# Nanobody substitutions at a helical face of FlaF

This site on the flagellar protein FlaF from Methylobacterium poses a mixed chemical problem. Aromatic and aliphatic side chains lie among charged and polar ones on a largely helical surface, so a binder must cover the nonpolar groups without leaving the polar ones buried and unpaired.

Target sequence: MSYGASAYARVAQTALSPREAEAAVLIKAAGRLQTIQEDWQNQSGALNEALNFNQKVWTIIAGAATAPESQLPIEIKTSIAELSTFVFKRMIDTMIDPKAEKLSALININHQIAAGLRT

Starting nanobody (VHH): QVQLVETGGGLVQAGGSLRLSCAASGNIPSFIWAGWFRQAPGKQRELVAAIFGDGDTKYADSVKGRFTISRDNTKGSVYLQMNSLKPEDTAVYYCAAPIPDVSGDIQQYWGRGTQVTVSS

In silico complex, binder last:
Amino acid sequence: MSYGASAYARVAQTALSPREAEAAVLIKAAGRLQTIQEDWQNQSGALNEALNFNQKVWTIIAGAATAPESQLPIEIKTSIAELSTFVFKRMIDTMIDPKAEKLSALININHQIAAGLRT
Amino acid sequence: QVQLVETGGGLVQAGGSLRLSCAASGNIPSFIWAGWFRQAPGKQRELVAAIFGDGDTKYADSVKGRFTISRDNTKGSVYLQMNSLKPEDTAVYYCAAPIPDVSGDIQQYWGRGTQVTVSS
């Protein structure tokens, strides 16, 4: 059924929207941090790479949401700017003074934002 | 198209001072952060100092009290004042900042680095 094949292609394009892609990358970044947190003694050597990956993800999200062209309400733009500032400060603080417990907030925030992007 | 250029490195005796500058070839938005990293021979690149859009700063423990990061919003430049330099501070120093491209995508950019050598 040729119509059915075209419908599947359109559904796949819709399912891979930019918001779903952002959610998936946020979850991946959290997973890398969580692996390090859970096996700190053996995995803390990978910490800076995992933090840099999370920083790149958040730079993209914050940039898109706060861009002058963004149609988001000003209070939402402000909230995203404040949240991303916290994320960047926690990442920098963790690079300077590495401790496994500092990763918990980053992991939790990524999961919560990813869940919001999917609804 | 955006390029970060570090200047101000050089050879200095222990106890001396240097001021590093980082200039961008375009506008740098102040809403994210900018920072200085360093890499000594045979070691991993490490964060030295960062400054955020709200003016808050963070420093590695090894440089606290000796280094000061600052920003000139008029020029879009970032500075690192390094006082009481030690031979352990010898490294290539890089500035880094997330900078939007023309399409609005933000990428983290690195400069080419400037050598700082502290003799004992």
């Amino acid at each position: 059924m040729s119509y059915g094949a075209s419908a599947y292609a359109r559904v796949a394009q819709t399912a891979l929207s930019p918001r779903e892609a952002e959610a998936a990358v946020l979850i991946k970044a959290a997973g890398r941090l969580q692996t390090i947190q859970e096996d700190w003694q053996n995995q803390s050597g990978a910490l800076n790479e995992a933090l840099n990956f999370n920083q790149k993800v958040w730079t993209i999200i914050a940039g898109a949401a706060t861009a002058p062209e963004s149609q988001l309400p000003i209070e939402i733009k402000t909230s995203i700017a404040e949240l991303s500032t916290f994320v960047f400060k926690r990442m920098i603080d963790t690079m300077i003074d590495p401790k496994a417990e500092k990763l918990s907030a980053l992991i939790n925030i990524n999961h919560q934002i990813a869940a919001g992007l999917r609804t | 198209q955006v390029q970060l250029v570090e200047t101000g490195g050089g050879l200095v005796q222990a106890g001396g001072s240097l001021r590093l500058s980082c200039a961008a070839s375009g506008n740098i938005p102040s809403f994210i952060w900018a920072g200085w990293f360093r890499q000594a021979p045979g070691k991993q690149r490490e964060l030295v100092a960062a400054i955020f859009g709200d003016g808050d700063t963070k420093y590695a423990d090894s440089v606290k009290g000796r280094f000061t990061i600052s920003r000139d919003n008029t020029k879009g430049s970032v500075y690192l004042q390094m006082n009481s330099l030690k031979p352990e501070d010898t490294a290539v120093y890089y500035c880094a900042a997330p900078i939007p491209d023309v399409s609005g995508d933000i990428q983290q950019y690195w400069g080419r680095g400037t050598q700082v050598t502290v003799s004992s």

All structures and binding effects here were model predictions, and experiments might show otherwise. Residues are numbered sequentially along each chain, not by an antibody scheme, and every substitution was in the binder.

At the start, binder Trp33 lay against target Gln55 and Phe88, while framework Leu47 covered target Ile92 and Ile96. CDR2 faced the helix bearing target Lys89, and CDR3 reached the one bearing Gln55 and Thr59.

## The CDR loops across both helices

The I32L/D54L/I106Y variant was predicted to bind more weakly than the starting design. Binder Ile32 had made no steady contact, Asp54 had formed a salt bridge with target Lys89, and Ile106 had rested on target Thr59 and Gly63. Leucine cannot pair with a charge, and tyrosine may have been too bulky, but the variant had no reliable pose in which to check either idea.

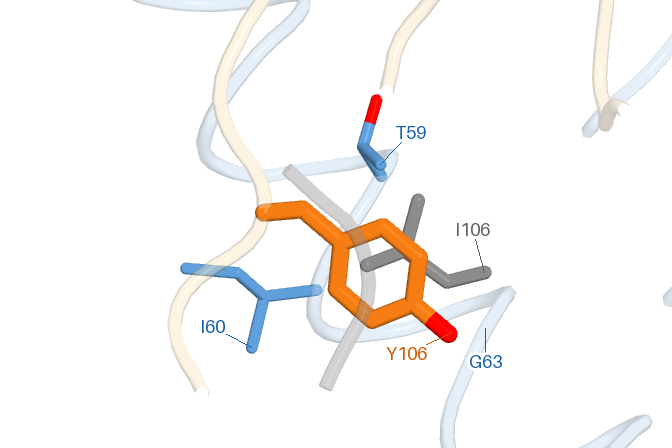
I106Y is shown near target Thr59, Ile60 and Gly63, with the old side chain gray, the new one orange and target residues blue. These views use one predicted model apiece and draw its polar contacts as dashes; the discussion ignores those that don't recur across predictions.

In the presence of F52L/I106W, predicted binding was greatly diminished. The ring of binder Phe52 had spanned target Phe88, Lys89 and Ile92. Leucine offered less surface there, while tryptophan added bulk facing target Thr59 and Gly63. Either could have spoiled the fit, and the model could not place the binder with confidence.

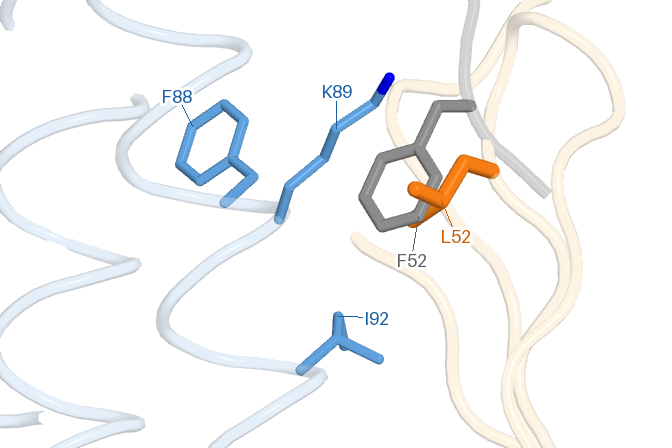
F52L is shown with target Phe88, Lys89 and Ile92.

Under A50V/Y59F/Q108T, the modelled interface became much weaker, and its geometry uncertain. In CDR2, Ala50 had contacted target Ile92, and Tyr59 had grazed target Ile96. In CDR3, Gln108 had hydrogen-bonded to target Gln55, a partner the shorter threonine might not reach.

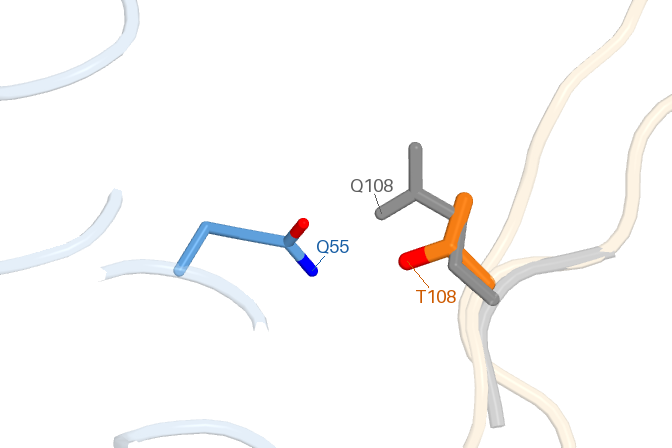
Q108T is laid onto the earlier pose beside target Gln55.

The I32T/K58Y/Q108T variant was also predicted to bind far more weakly than the starting design, with no dependable pose. It made binder position 32 polar and replaced the flexible Lys58, which had leaned on target Ile92, with a ring. The recurrence of Q108T cast suspicion on losing the bond to target Gln55, but did not isolate it.

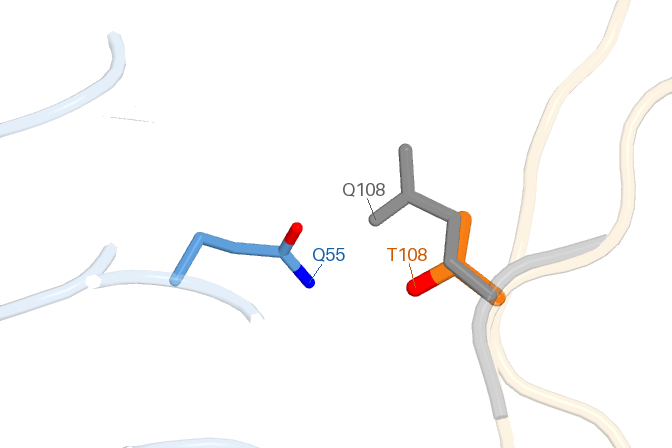
Q108T from this design is overlaid on the earlier pose near target Gln55.

## The surroundings of target Lys89 and Phe88

With D54N/Y59R, computed binding was diminished. Asparagine kept roughly the shape of binder Asp54 but not the charge that had paired with target Lys89, and arginine placed a positive charge near nonpolar target Ile96. Both were plausible costs, although no settled pose emerged.

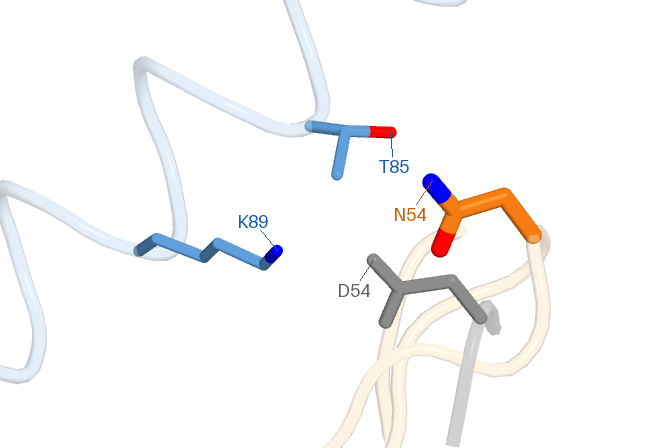
D54N is shown with target Thr85 and Lys89.

Under D56E/S103Y, the predicted interface became stronger, and this became the best design so far. Binder Glu56 preserved the packing and salt bridge that aspartate had made with target Lys89, and position 103 had no steady contact before or after. Elsewhere, binder Trp33 gained a hydrogen bond to target Gln55, while binder Ala50, Phe52 and Ile106 lost contact with target Ile92, Phe88 and Gly63, respectively. The longer acid may have let the binder settle differently, but the contacts did not clearly explain the gain.

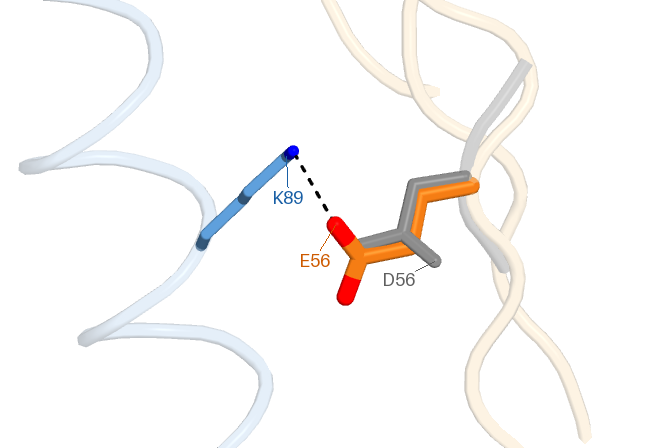
D56E is shown beside target Lys89.

Against this new reference, the F31I/E56P/K58R variant was predicted to bind far more weakly and could not be positioned reliably. Binder Phe31 had no steady partner, but Glu56 and Lys58 had formed salt bridges with target Lys89 and Asp93, respectively. Proline removed one charge and constrained the CDR2 backbone, while arginine kept the other charge in a different shape.

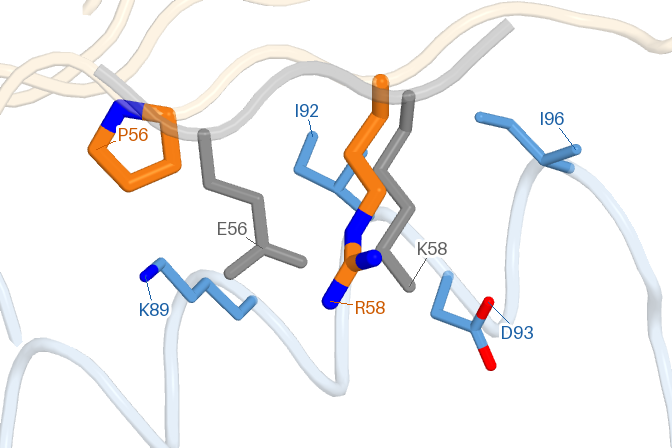
K58R and E56P are shown with target Lys89, Ile92, Asp93 and Ile96.

In the presence of D54E/P98R/I106L, predicted binding was greatly enhanced, and all three substitutions were carried forward. Binder Glu54 retained the salt bridge to target Lys89. Pro98 had only brushed target Gln55, whereas Arg98 packed against Gln55 and Phe88 and hydrogen-bonded to Gln55 and Thr59. Binder position 106 exchanged target Thr59 for Phe88, so fuller coverage of that ring may have contributed.

The pose also shifted. Binder Phe52 reached target Asp93, and binder Lys58 reached target Ile96 but approached the like charge of target Lys102. Binder Trp33 lost its hydrogen bond, and Glu56 its packing on target Lys89. No single substitution could be credited.

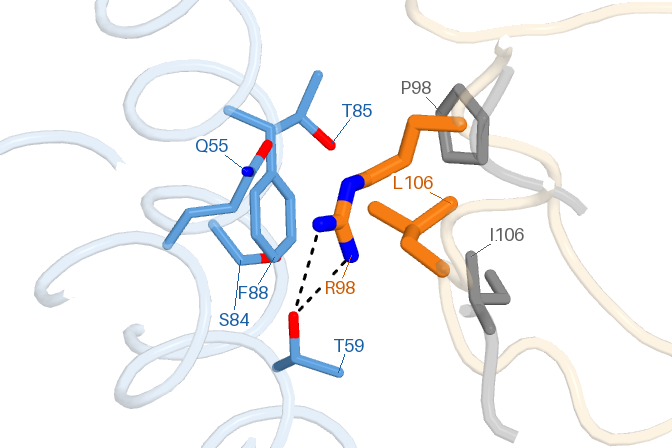
P98R and I106L are shown near target Gln55, Thr59 and Phe88, with the old binder laid onto the new pose.

Under R98L alone, the modelled interface became stronger still, giving a new best design so far. Leucine gave up both of the arginine's hydrogen bonds but kept the packing against target Gln55 and Phe88. Binder Trp33 regained its bond to Gln55, and Leu106 added target Thr59. Binder Phe52 left target Asp93, and Lys58 was no longer close to target Lys102. Position 98 therefore seemed to be valued for nonpolar bulk, which leucine could supply without the cost of burying a charge.

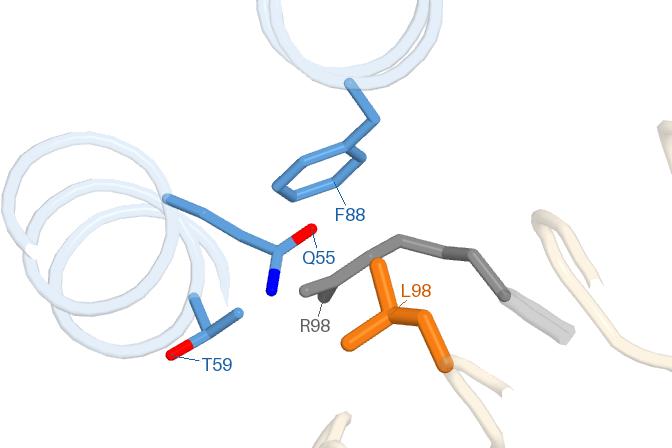
R98L is shown with target Gln55, Thr59 and Phe88.

The L98P/L106I/Q108L variant was predicted to bind far more weakly than the best design so far, and its placement was unresolved. It altered three CDR3 contacts together: Leu98 on target Gln55 and Phe88, Leu106 on target Thr59 and Phe88, and the hydrogen bond from Gln108 to target Gln55. Proline had previously offered little reach, and a leucine side chain cannot form that bond.

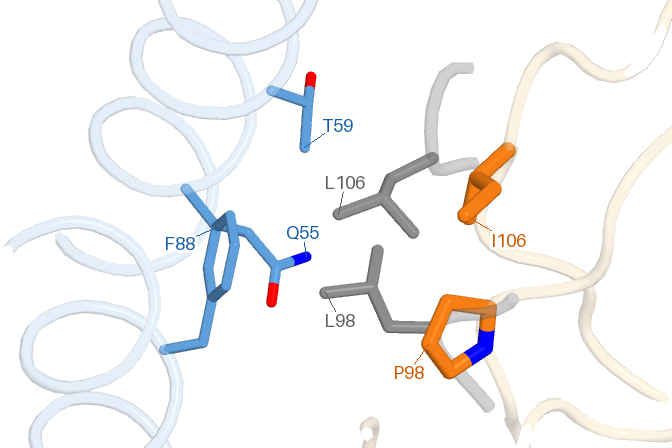
L106I and L98P are laid onto the earlier pose near target Gln55, Thr59 and Phe88.

## The CDR3 tip at the edge of the site

With P100R/Y103S, computed binding was essentially unaffected, and neither substitution was kept. Binder Pro100 had lacked a steady partner, and arginine only skimmed target Thr66. Position 103 stayed out of steady contact, suggesting that its tyrosine contributed little.

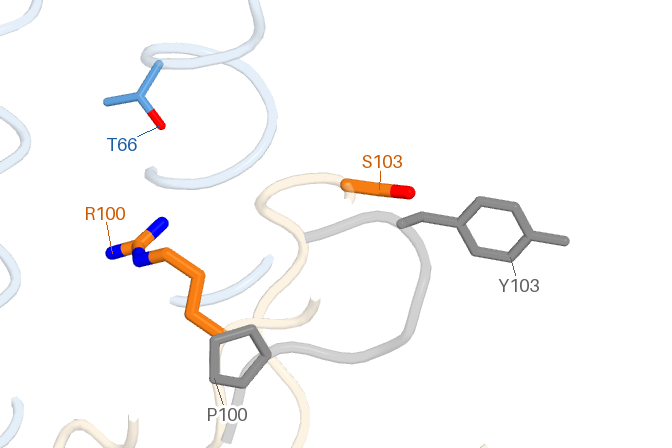
P100R and Y103S are shown with target Thr66.

Under G104H/D105I, the predicted interface became weaker. Binder His104 packed against target Pro68, a contact glycine had lacked, while Ile105 lost the aspartate's faint touch on target Gly63. These contacts did not explain the decline, though exposing a nonpolar side chain or altering the loop's shape might have.

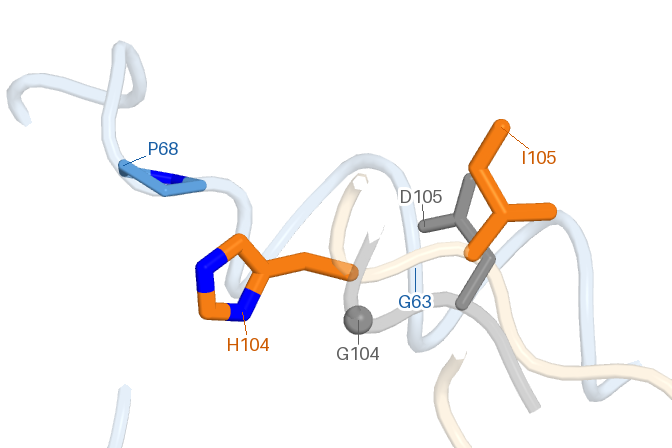
G104H and D105I are shown with target Gly63 and Pro68.

The P100R variant and the best design so far were predicted to bind about equally. Arginine again made only glancing contact with target Thr66. Because the result was similar with either serine or tyrosine at binder position 103, that tyrosine appeared dispensable.

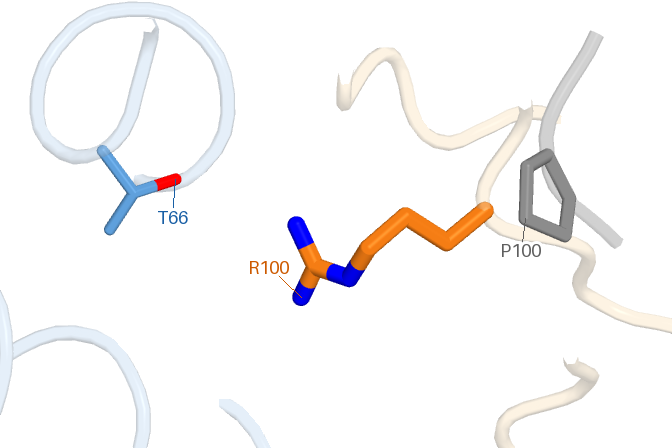
P100R is shown beside target Thr66.

In the presence of P100R/G104H, modelled binding was also about unchanged. Binder Arg100 grazed target Thr66, and His104 had no steady partner. Histidine was thus tolerated here, which pointed to D105I, or its pairing with G104H, as the likelier source of the earlier decline.

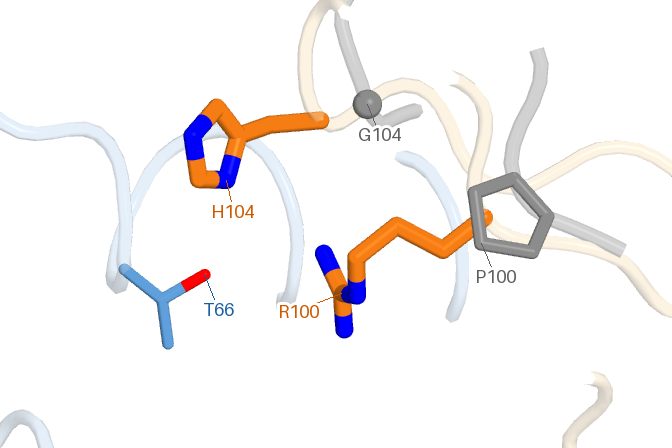
P100R and G104H are shown with target Thr66.

Under P29L/P100R/L106I, the predicted interface became neither stronger nor weaker. Position 29 in CDR1 remained without a steady contact. Binder Arg100 now hydrogen-bonded to target Thr66, while Ile106 kept target Thr59 but lost Phe88. These changes may have offset each other, or both may have been minor. Either way, L106I seemed unlikely to explain the large loss under L98P/L106I/Q108L on its own.

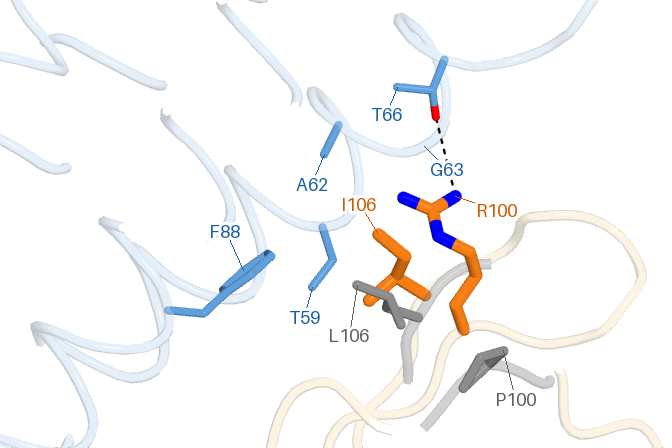
L106I and P100R are shown with target Thr59, Thr66 and Phe88.

The P100R/Q107D variant was likewise predicted to match the best design so far, which stayed in place. Binder Gln107 had lightly touched target Lys56, but aspartate made no steady contact despite its complementary charge, perhaps because it was too short. Binder Arg100 again just reached target Thr66.

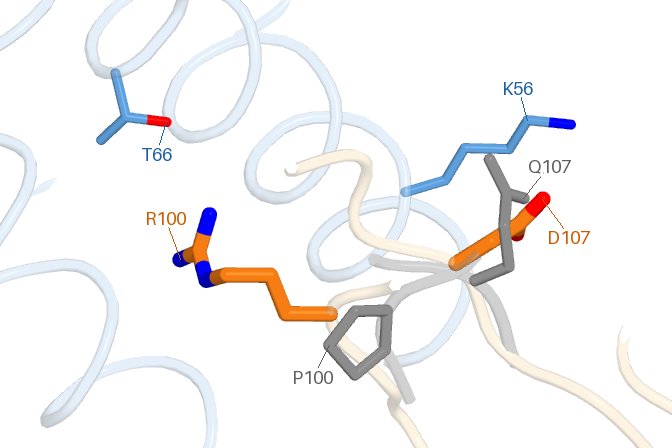
Q107D and P100R are shown with target Lys56 and Thr66.

## CDR2 beside target Asp93

With K58P, predicted binding was greatly diminished, and no trustworthy pose remained. Binder Lys58 had packed against target Asp93 and Ile96 and formed a salt bridge with Asp93. Proline offered neither the reach nor the charge, and it lacks a backbone NH. The position was clearly sensitive, but the cause could have been lost contacts, a distorted strand or both.

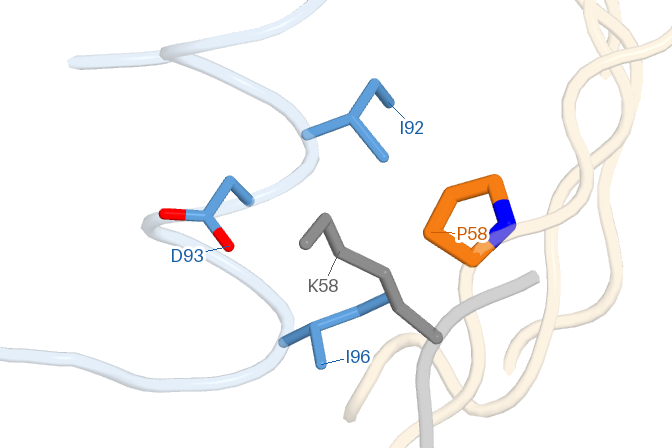
K58P is shown with target Ile92, Asp93 and Ile96.

## The interface as a whole

The best design overall carried D54E/D56E/P98L/S103Y/I106L. It was predicted to bind far more strongly than the starting nanobody, with a confidently modelled interface.

Final sequence: QVQLVETGGGLVQAGGSLRLSCAASGNIPSFIWAGWFRQAPGKQRELVAAIFGEGETKYADSVKGRFTISRDNTKGSVYLQMNSLKPEDTAVYYCAALIPDVYGDLQQYWGRGTQVTVSS

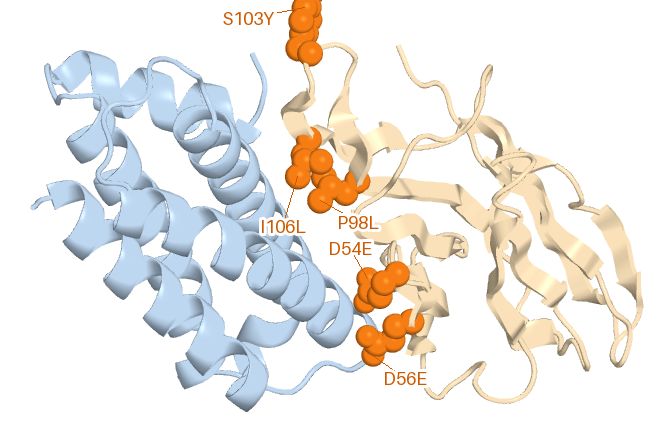
The final complex is shown with the target pale blue, the binder pale orange and side chains that differ from the start as orange spheres.

The predictions favored nonpolar coverage of the target's hydrophobic patch. Binder Ile32, Leu98 and Leu106 met target Phe88, while binder Trp33, Leu47 and Phe52 together covered target Met91, Ile92 and Ile96. Leucine was preferred to arginine at position 98, and either leucine or isoleucine was tolerated at 106.

Around that patch, the predictions favored matched polar partners: acids at binder positions 54 and 56 for target Lys89, lysine at 58 for target Asp93, and hydrogen bonds from Trp33 and Gln108 to target Gln55. Changes at binder positions 100, 103, 104 and 107 offered no evident gain in the best design.

The clearest substitution to avoid was proline at binder position 58. Removing either CDR2 acid, replacing Gln108, shrinking Phe52, making position 105 nonpolar or putting an aromatic ring at 106 also accompanied weaker predicted binding, although each was tested only alongside other substitutions.